The target is the thiosulfate sulfurtransferase GlpE from Jeotgalicoccus.

Target sequence: MEVNINEVKNLLKEENVEILDVREPQELVDDGYIEGTHHIPMSEFDVETVPLDKSKKYYVMCLAGGRSARVVEYMEKCGFDATNLEGGIKAYTGEKLYK

Starting antibody Fv, with each chain numbered sequentially: VH: EVQLQQSGAELVKPGASVKLSCTASGFTLEVYNIHWVKQRPEQGLEWIGRILFFLGTAKYDPKFQGKATITADTSSNTAYLQLSSLTSEDTAVYYCARYRNEAYWGQGTTLTVSS VL: DIVLTQSQKFMSTSVGDRVSVTCKASQNIGDRLAWYQQKPGQSPKALIYSAKNRYSGVPDRFTGSGSGTDFTLTISNVQSEDLAEYFCQQNYEYPFTFGGGTKLEIK

A model of the two together, with the target as the first chain:
Amino acid sequence: MEVNINEVKNLLKEENVEILDVREPQELVDDGYIEGTHHIPMSEFDVETVPLDKSKKYYVMCLAGGRSARVVEYMEKCGFDATNLEGGIKAYTGEKLYK
Amino acid sequence: EVQLQQSGAELVKPGASVKLSCTASGFTLEVYNIHWVKQRPEQGLEWIGRILFFLGTAKYDPKFQGKATITADTSSNTAYLQLSSLTSEDTAVYYCARYRNEAYWGQGTTLTVSS
Amino acid sequence: DIVLTQSQKFMSTSVGDRVSVTCKASQNIGDRLAWYQQKPGQSPKALIYSAKNRYSGVPDRFTGSGSGTDFTLTISNVQSEDLAEYFCQQNYEYPFTFGGGTKLEIK
Repeated sequence: MEVNINEVKNLLKEENVEILDVREPQELVDDGYIEGTHHIPMSEFDVETVPLDKSKKYYVMCLAGGRSARVVEYMEKCGFDATNLEGGIKAYTGEKLYK
Repeated sequence: EVQLQQSGAELVKPGASVKLSCTASGFTLEVYNIHWVKQRPEQGLEWIGRILFFLGTAKYDPKFQGKATITADTSSNTAYLQLSSLTSEDTAVYYCARYRNEAYWGQGTTLTVSS
Repeated sequence: DIVLTQSQKFMSTSVGDRVSVTCKASQNIGDRLAWYQQKPGQSPKALIYSAKNRYSGVPDRFTGSGSGTDFTLTISNVQSEDLAEYFCQQNYEYPFTFGGGTKLEIK
């Protein structure tokens, strides 16, 4: 299941929703990031140590949607409610922050 | 039925390497971690590391960095622990374990390092 | 690394008694603590997860309590088959670490 990345600002207003950015740290420096998203690099994405909540709705993004789709599949198989943000930061047309 | 079946006991000489196996049945490893634990009578239980099948990546306790290598083979549903440059300090029982959802431990593999 | 301290290495009790095994973490770990039982010659068996929840098939006489840094496994109405070593383990962050163990003897 996928949702367009440009829905993210509306999703951030929803109660019980979290947006996960699974890019590696240098990508946020290089390509910017979306305010209000939580950063958990895919390379460190391990449900045994990352504090995920099964009662929340997660939307997952990366550069273009490929890595985040893999993370969504993993999260769903682990029993979490997760949806891919298609297009990723590459297709995002809103305001970005830079570090 | 969930099971973790470990390879048999090993008697090896100092300086050698050994590769221990842990085969899962009753579940697929694709979204689980397999952990390796060392037990010596005087030292208790020591976490060695784990492999995350999702990424094919391992993490280690720093004191086992360079000593232990944890790998997996998804086609055989098996995790491996390789120990290098064996010394008498490596003589122990080694367990594999899955912690999430329900905790399951293998039966243990006894490794004896002796001249 | 998070250090788990089980201050009692040995405990002696009698059938029917109530005994408590303690575990103290070197930092706040929330409820990310498990308890294991290891009988002589066997692999560890999981008793408690998330500090307070019994695994399937674990008798009601085993009760976990605590959060943050101070944790307790309580065994009420101790039975002769409870002769074992009891370990705590934190799963808050890698490396996962174990307590030193508490050996329970039954008179």

All structures and affinity changes described here are computed predictions, not measurements.

## Candidate 1: heavy His35

Changing heavy histidine 35 to lysine lowers predicted affinity relative to the starting design, which remains the template. In CDR-H1, His35 hydrogen-bonds to target Glu48, and lysine replaces that bond with a salt bridge. Contacts form elsewhere too, but heavy Asn33 loses its hydrogen bond to Glu48, and light Tyr94 stops packing against target Asp46 and Thr49. The longer side chain may disturb its neighbors more than the new charge pair repays.

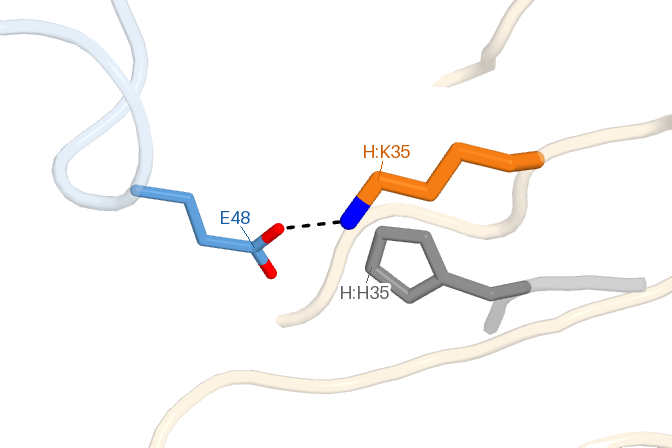
Heavy histidine 35 to lysine beside target Glu48, with the old side chain in gray, the new one in orange and the target in blue. Throughout, dashed lines are the polar contacts of just the one model drawn; a bond that most other predictions lack is treated as absent in the text.

## Candidate 2: heavy Leu55

With heavy leucine 55 changed to serine, predicted affinity falls. This CDR-H2 leucine rests against target Met42 and Ser43, whereas serine only grazes Met42. Light Tyr94 also loses its packing against target Asp46. A small polar side chain is probably a poor substitute for leucine's nonpolar bulk beside a methionine.

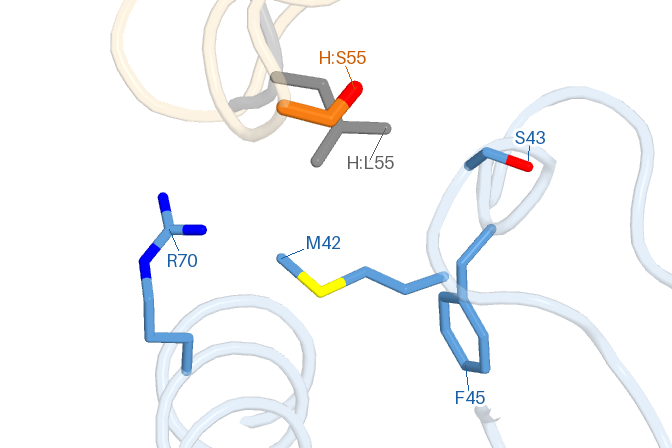
Heavy leucine 55 to serine, with target Met42, Ser43, Phe45 and Arg70.

## Candidate 3: heavy Asn33

The edit is heavy asparagine 33 to tyrosine, and predicted affinity falls sharply. From CDR-H1, the asparagine hydrogen-bonds to both Asp46 and Glu48 of the target. The tyrosine variant cannot be placed reliably on the target, so its contacts are unknown. One plausible reading is that a large ring does not fit where the compact amide does.

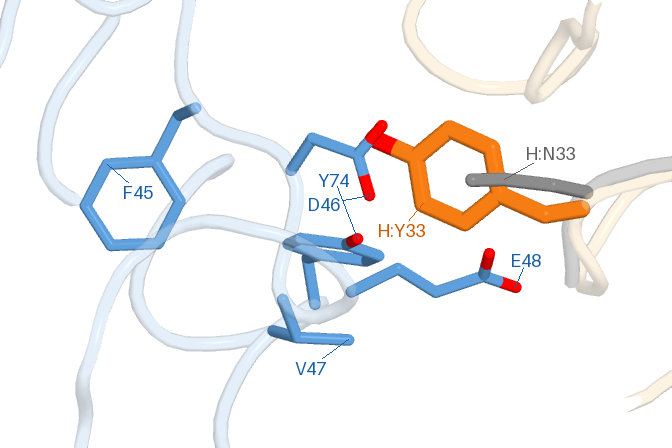
Heavy asparagine 33 to tyrosine, overlaid on the template's pose, with target Phe45, Asp46, Val47, Glu48 and Tyr74.

## Candidate 4: heavy Tyr99 and Arg100

Two CDR-H3 edits, heavy tyrosine 99 to phenylalanine and heavy arginine 100 to serine, leave predicted affinity about the same. Either ring at 99 only brushes target Glu48. Arg100 lies against target Val47 and Glu48, while serine makes no lasting contact, and some CDR-H1 contacts disappear as well. These losses do not explain the level result. Neither edit is kept.

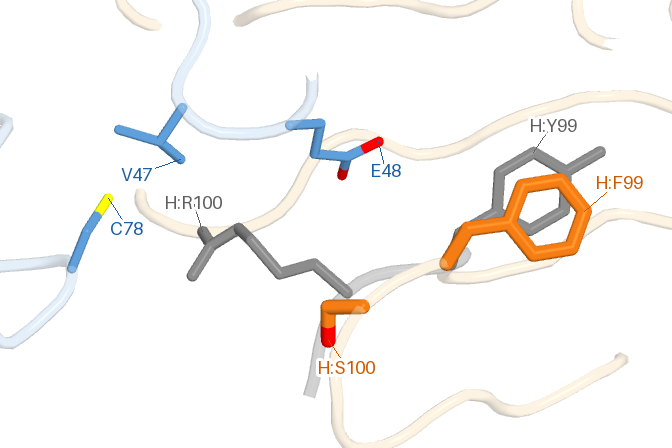
Heavy tyrosine 99 to phenylalanine and arginine 100 to serine, with target Val47, Glu48 and Cys78.

## Candidate 5: heavy Arg50

When heavy arginine 50 is changed to tyrosine, predicted affinity falls. The CDR-H2 arginine forms a salt bridge with target Asp46, and tyrosine offers only an uncharged hydrogen bond donor. The heavy chain also loses some packing against target Tyr74 and Lys77. This suggests that Asp46 is better served by a positive charge at this position.

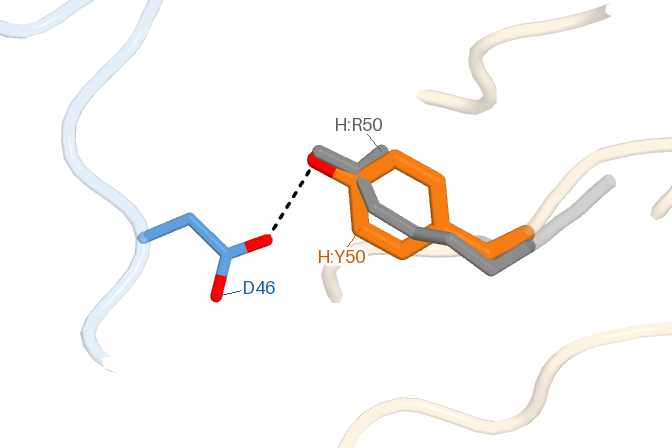
Heavy arginine 50 to tyrosine, with target Asp46.

## Candidate 6: heavy Leu55 and Tyr99

Pairing heavy leucine 55 to glycine with heavy tyrosine 99 to isoleucine brings a fall in predicted affinity. Glycine gives up the packing against target Met42 and Ser43, and isoleucine loses a faint contact with target Glu48. The backbone hydrogen bond between heavy Phe54 and target Arg70 also goes. Losing the leucine is a likely cause, given the earlier serine result, but the effects of these two edits cannot be separated.

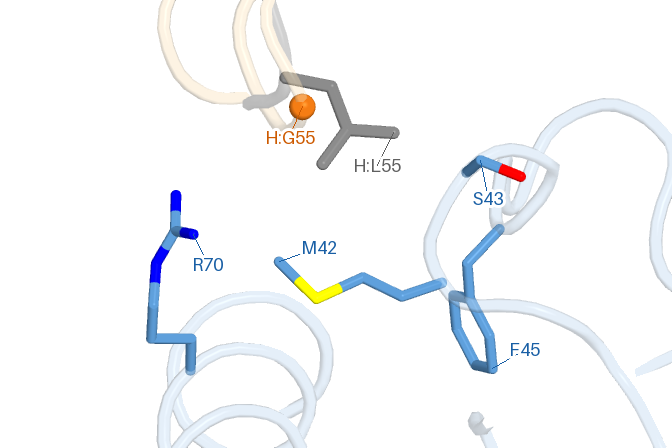
Heavy leucine 55 to glycine, with target Met42, Ser43, Phe45 and Arg70.

## Candidate 7: heavy Val31

Changing heavy valine 31 to threonine raises predicted affinity, and this candidate becomes the template. Both residues sit against Tyr74, Lys77 and Cys78 on a target helix, and heavy Leu55 now also reaches target Val71. Threonine keeps valine's branched shape while swapping a methyl for a hydroxyl, which may suit this partly polar surface, although no new hydrogen bond appears.

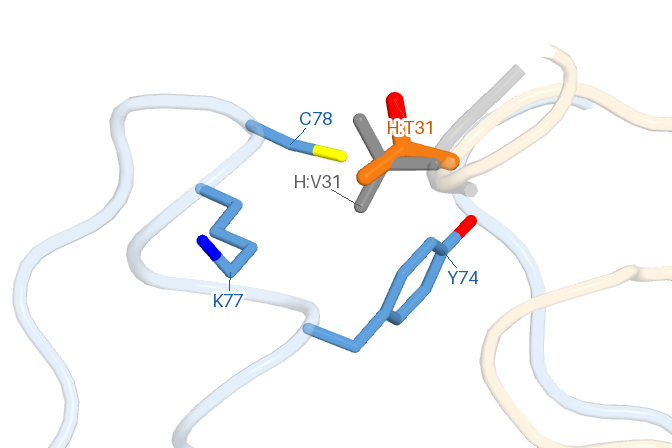
Heavy valine 31 to threonine, with target Tyr74, Lys77 and Cys78.

## Candidate 8: heavy Leu52 and light Tyr94

Heavy leucine 52 to isoleucine comes together with light tyrosine 94 to isoleucine, and predicted affinity falls steeply. Heavy Ile52 preserves the leucine's contacts with target Asp46 and Tyr74. In CDR-L3, however, Ile94 loses the tyrosine's hydrogen bond to Asp46 and its packing against target Asp46 and Thr49. Some heavy-chain packing is lost elsewhere. The contacts point toward the light-chain edit, though neither edit is tested alone.

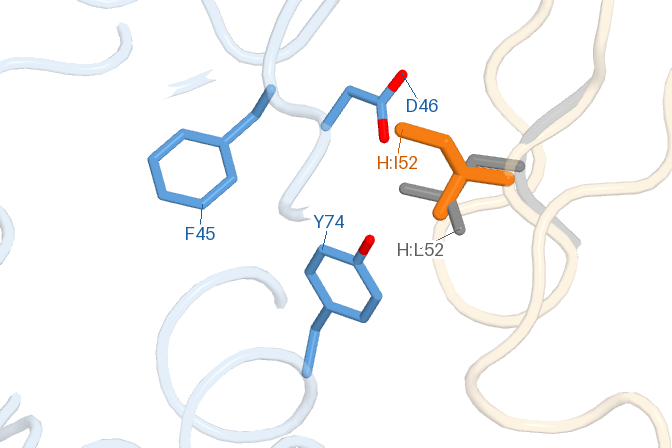
Heavy leucine 52 to isoleucine, with target Phe45, Asp46 and Tyr74.

## Candidate 9: heavy Glu30

Editing heavy glutamate 30 to aspartate makes predicted affinity fall. Either acid in this CDR-H1 position forms a salt bridge with target Lys77, but only glutamate also packs against the lysine. Aspartate is one methylene shorter, so reach and surface contact appear to matter even when the charge is preserved.

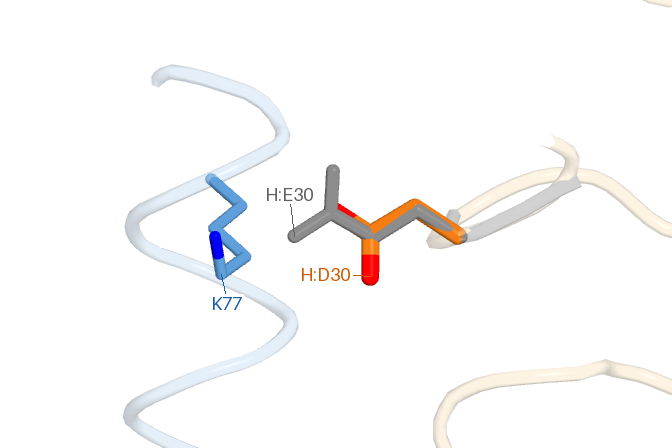
Heavy glutamate 30 to aspartate, with target Lys77.

## Candidate 10: heavy Thr57

With heavy threonine 57 changed to serine, predicted affinity holds about steady, and the template keeps threonine. Without the methyl group, this CDR-H2 residue only skims target Ser43 where it had packed against it. Heavy Leu55 gains contact with target Phe45, while heavy Thr31 and Asn33 lose packing against target Cys78 and Asp46, respectively. The gain and the losses may roughly cancel.

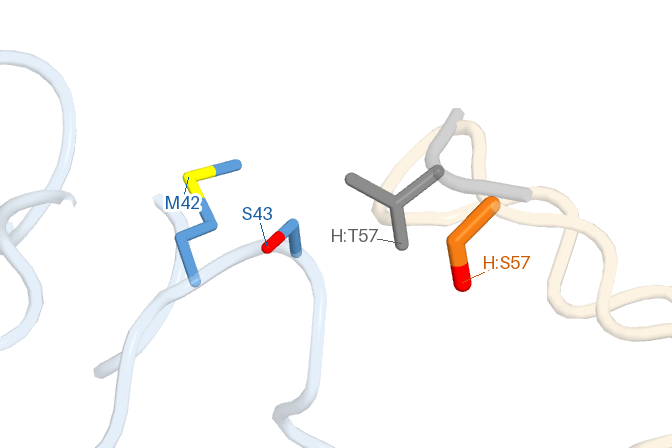
Heavy threonine 57 to serine, with target Met42 and Ser43.

## Candidate 11: light Tyr94

The edit is light tyrosine 94 to aspartate, and predicted affinity falls. Like isoleucine before it, aspartate keeps neither the hydrogen bond to target Asp46 nor the packing against Asp46 and Thr49. A negative charge may be unwelcome near this acidic loop, but the explanation that fits both replacements is the loss of tyrosine's long, hydroxyl-tipped side chain.

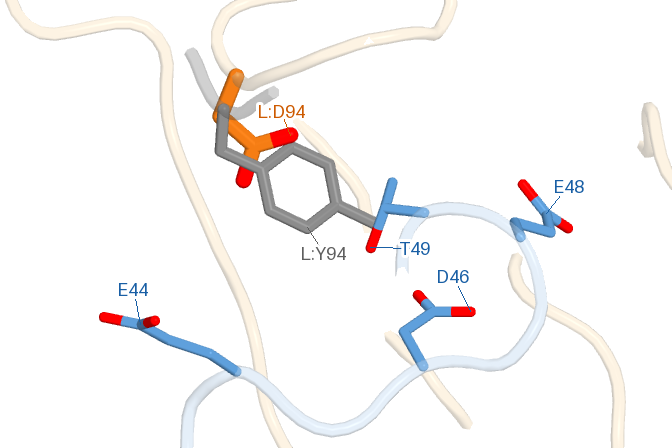
Light tyrosine 94 to aspartate, with target Glu44, Asp46, Glu48 and Thr49.

## Candidate 12: light Arg32

Changing light arginine 32 to lysine makes little difference to predicted affinity, and the edit is not kept. The CDR-L1 arginine hydrogen-bonds to the backbone of target Glu48, whereas lysine finds no stable partner. That bond may contribute little, or a positive charge near the acidic loop may be enough.

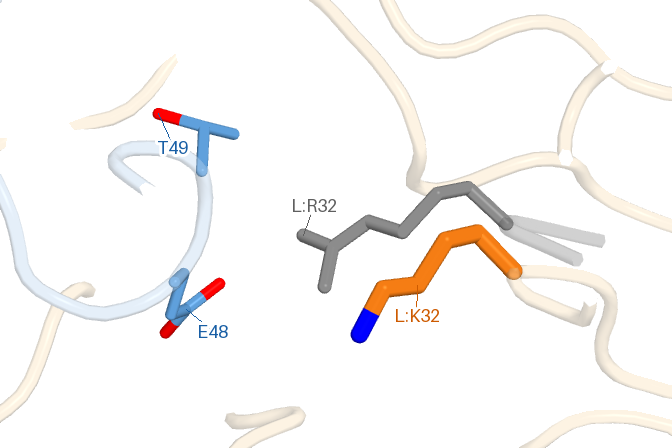
Light arginine 32 to lysine, with target Glu48 and Thr49.

## Candidate 13: heavy Ala58 and light Tyr92

When heavy alanine 58 to glutamine is combined with light tyrosine 92 to leucine, predicted affinity rises, and both edits enter the template. Before and after, heavy position 58 in CDR-H2 only grazes target Ser43, and light position 92 in CDR-L3 only grazes target Thr49. The contacts do not account for the gain, and neither edit can be credited alone.

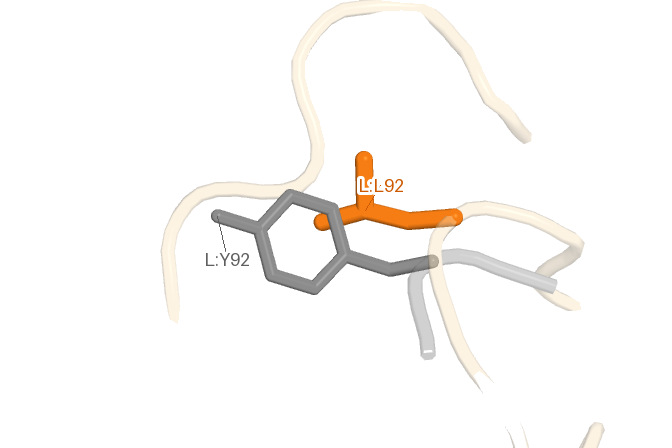
Light tyrosine 92 to leucine, with no target residue close enough to draw.

## Candidate 14: heavy Asn101

Editing heavy asparagine 101 to glycine leaves predicted affinity essentially unchanged, so the template stays as it is. Neither residue at this CDR-H3 position holds a contact with the target, which is consistent with the side chain being dispensable.

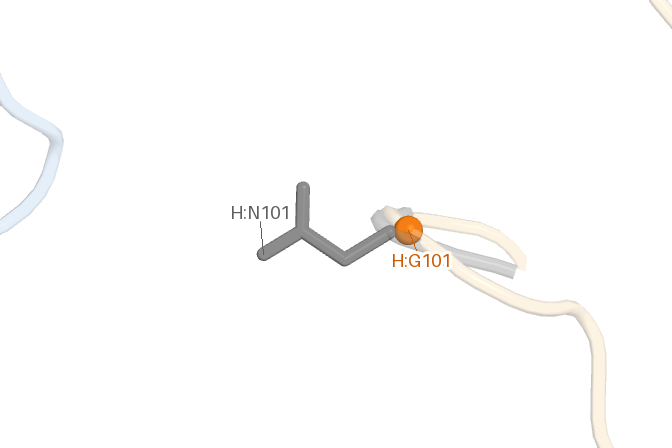
Heavy asparagine 101 to glycine, with no target residue near enough to show.

## Candidate 15: heavy Thr57 and light Phe96

This candidate joins heavy threonine 57 to serine with light phenylalanine 96 to tryptophan, and predicted affinity falls. Serine again loosens the contact with target Ser43. In CDR-L3, tryptophan keeps the packing against target Thr49 and adds Glu48, but heavy Glu30 loses both its salt bridge and its packing with target Lys77, and heavy Thr31 leaves target Cys78. Since the serine was neutral on an earlier template, the larger ring, alone or in combination, may be shifting the binder away from the helix.

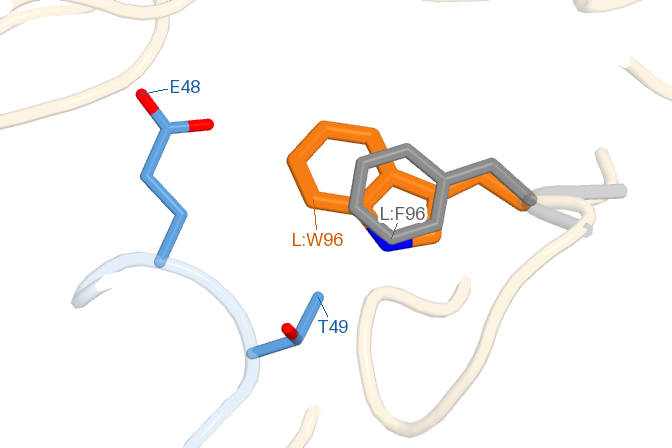
Light phenylalanine 96 to tryptophan, with target Glu48 and Thr49.

## Candidate 16: heavy Phe53 and Asn101

Pairing heavy phenylalanine 53 to histidine with heavy asparagine 101 to glycine brings a rise in predicted affinity, and both edits are carried forward. Neither position has a lasting target contact before or after, and heavy Thr31 loses its packing against target Cys78, so the contacts leave the gain unexplained. The glycine alone was neutral on the same template, which points to His53 in CDR-H2 or to the two edits acting together.

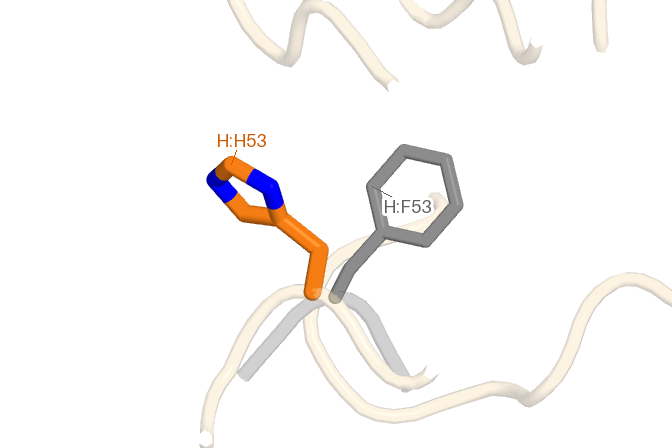
Heavy phenylalanine 53 to histidine, with no target residue close enough to draw.

## What the predictions favor

The best design is candidate 16, whose predicted affinity is far above that of the start and whose interface is modelled with confidence. It carries heavy valine 31 to threonine, phenylalanine 53 to histidine, alanine 58 to glutamine and asparagine 101 to glycine, along with light tyrosine 92 to leucine.

Final sequence: VH: EVQLQQSGAELVKPGASVKLSCTASGFTLETYNIHWVKQRPEQGLEWIGRILHFLGTQKYDPKFQGKATITADTSSNTAYLQLSSLTSEDTAVYYCARYRGEAYWGQGTTLTVSS VL: DIVLTQSQKFMSTSVGDRVSVTCKASQNIGDRLAWYQQKPGQSPKALIYSAKNRYSGVPDRFTGSGSGTDFTLTISNVQSEDLAEYFCQQNLEYPFTFGGGTKLEIK

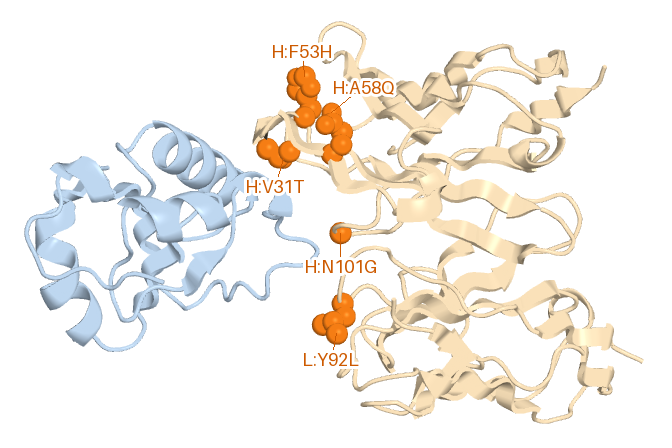
The final complex, with the target in pale blue, the binder in pale orange and the side chains that differ from the start as orange spheres.

At the target's acidic loop, around Asp46 and Glu48, the predictions favor well-fitted hydrogen bond donors and a positive charge. That means compact Asn33 and His35 on the heavy chain, heavy Arg50 for the salt bridge to Asp46, and light Tyr94 to bond with Asp46 and cover Thr49. Light Phe96 adds packing against Thr49, and heavy Lys59 pairs with nearby target Glu44.

On the target's helices, they favor mostly nonpolar bulk. In the final design, heavy Leu52, Phe54 and Leu55 gather around target Tyr74, with Leu55 also reaching Met42, Phe45, Arg70 and Val71. Beside target Lys77, threonine is preferred to valine at heavy 31, and glutamate to aspartate at heavy 30, where the final model shows packing without the salt bridge.

The edits to avoid, by these predictions, are those that shrink heavy Leu55 or Glu30, put a large ring at heavy 33 or lysine at heavy 35, remove the charge at heavy 50, or give up light Tyr94. Tryptophan at light 96 is also suspect. The predicted gains come from keeping these central residues intact, with a shape-preserving edit at heavy 31 and other edits at or beyond the rim of the interface.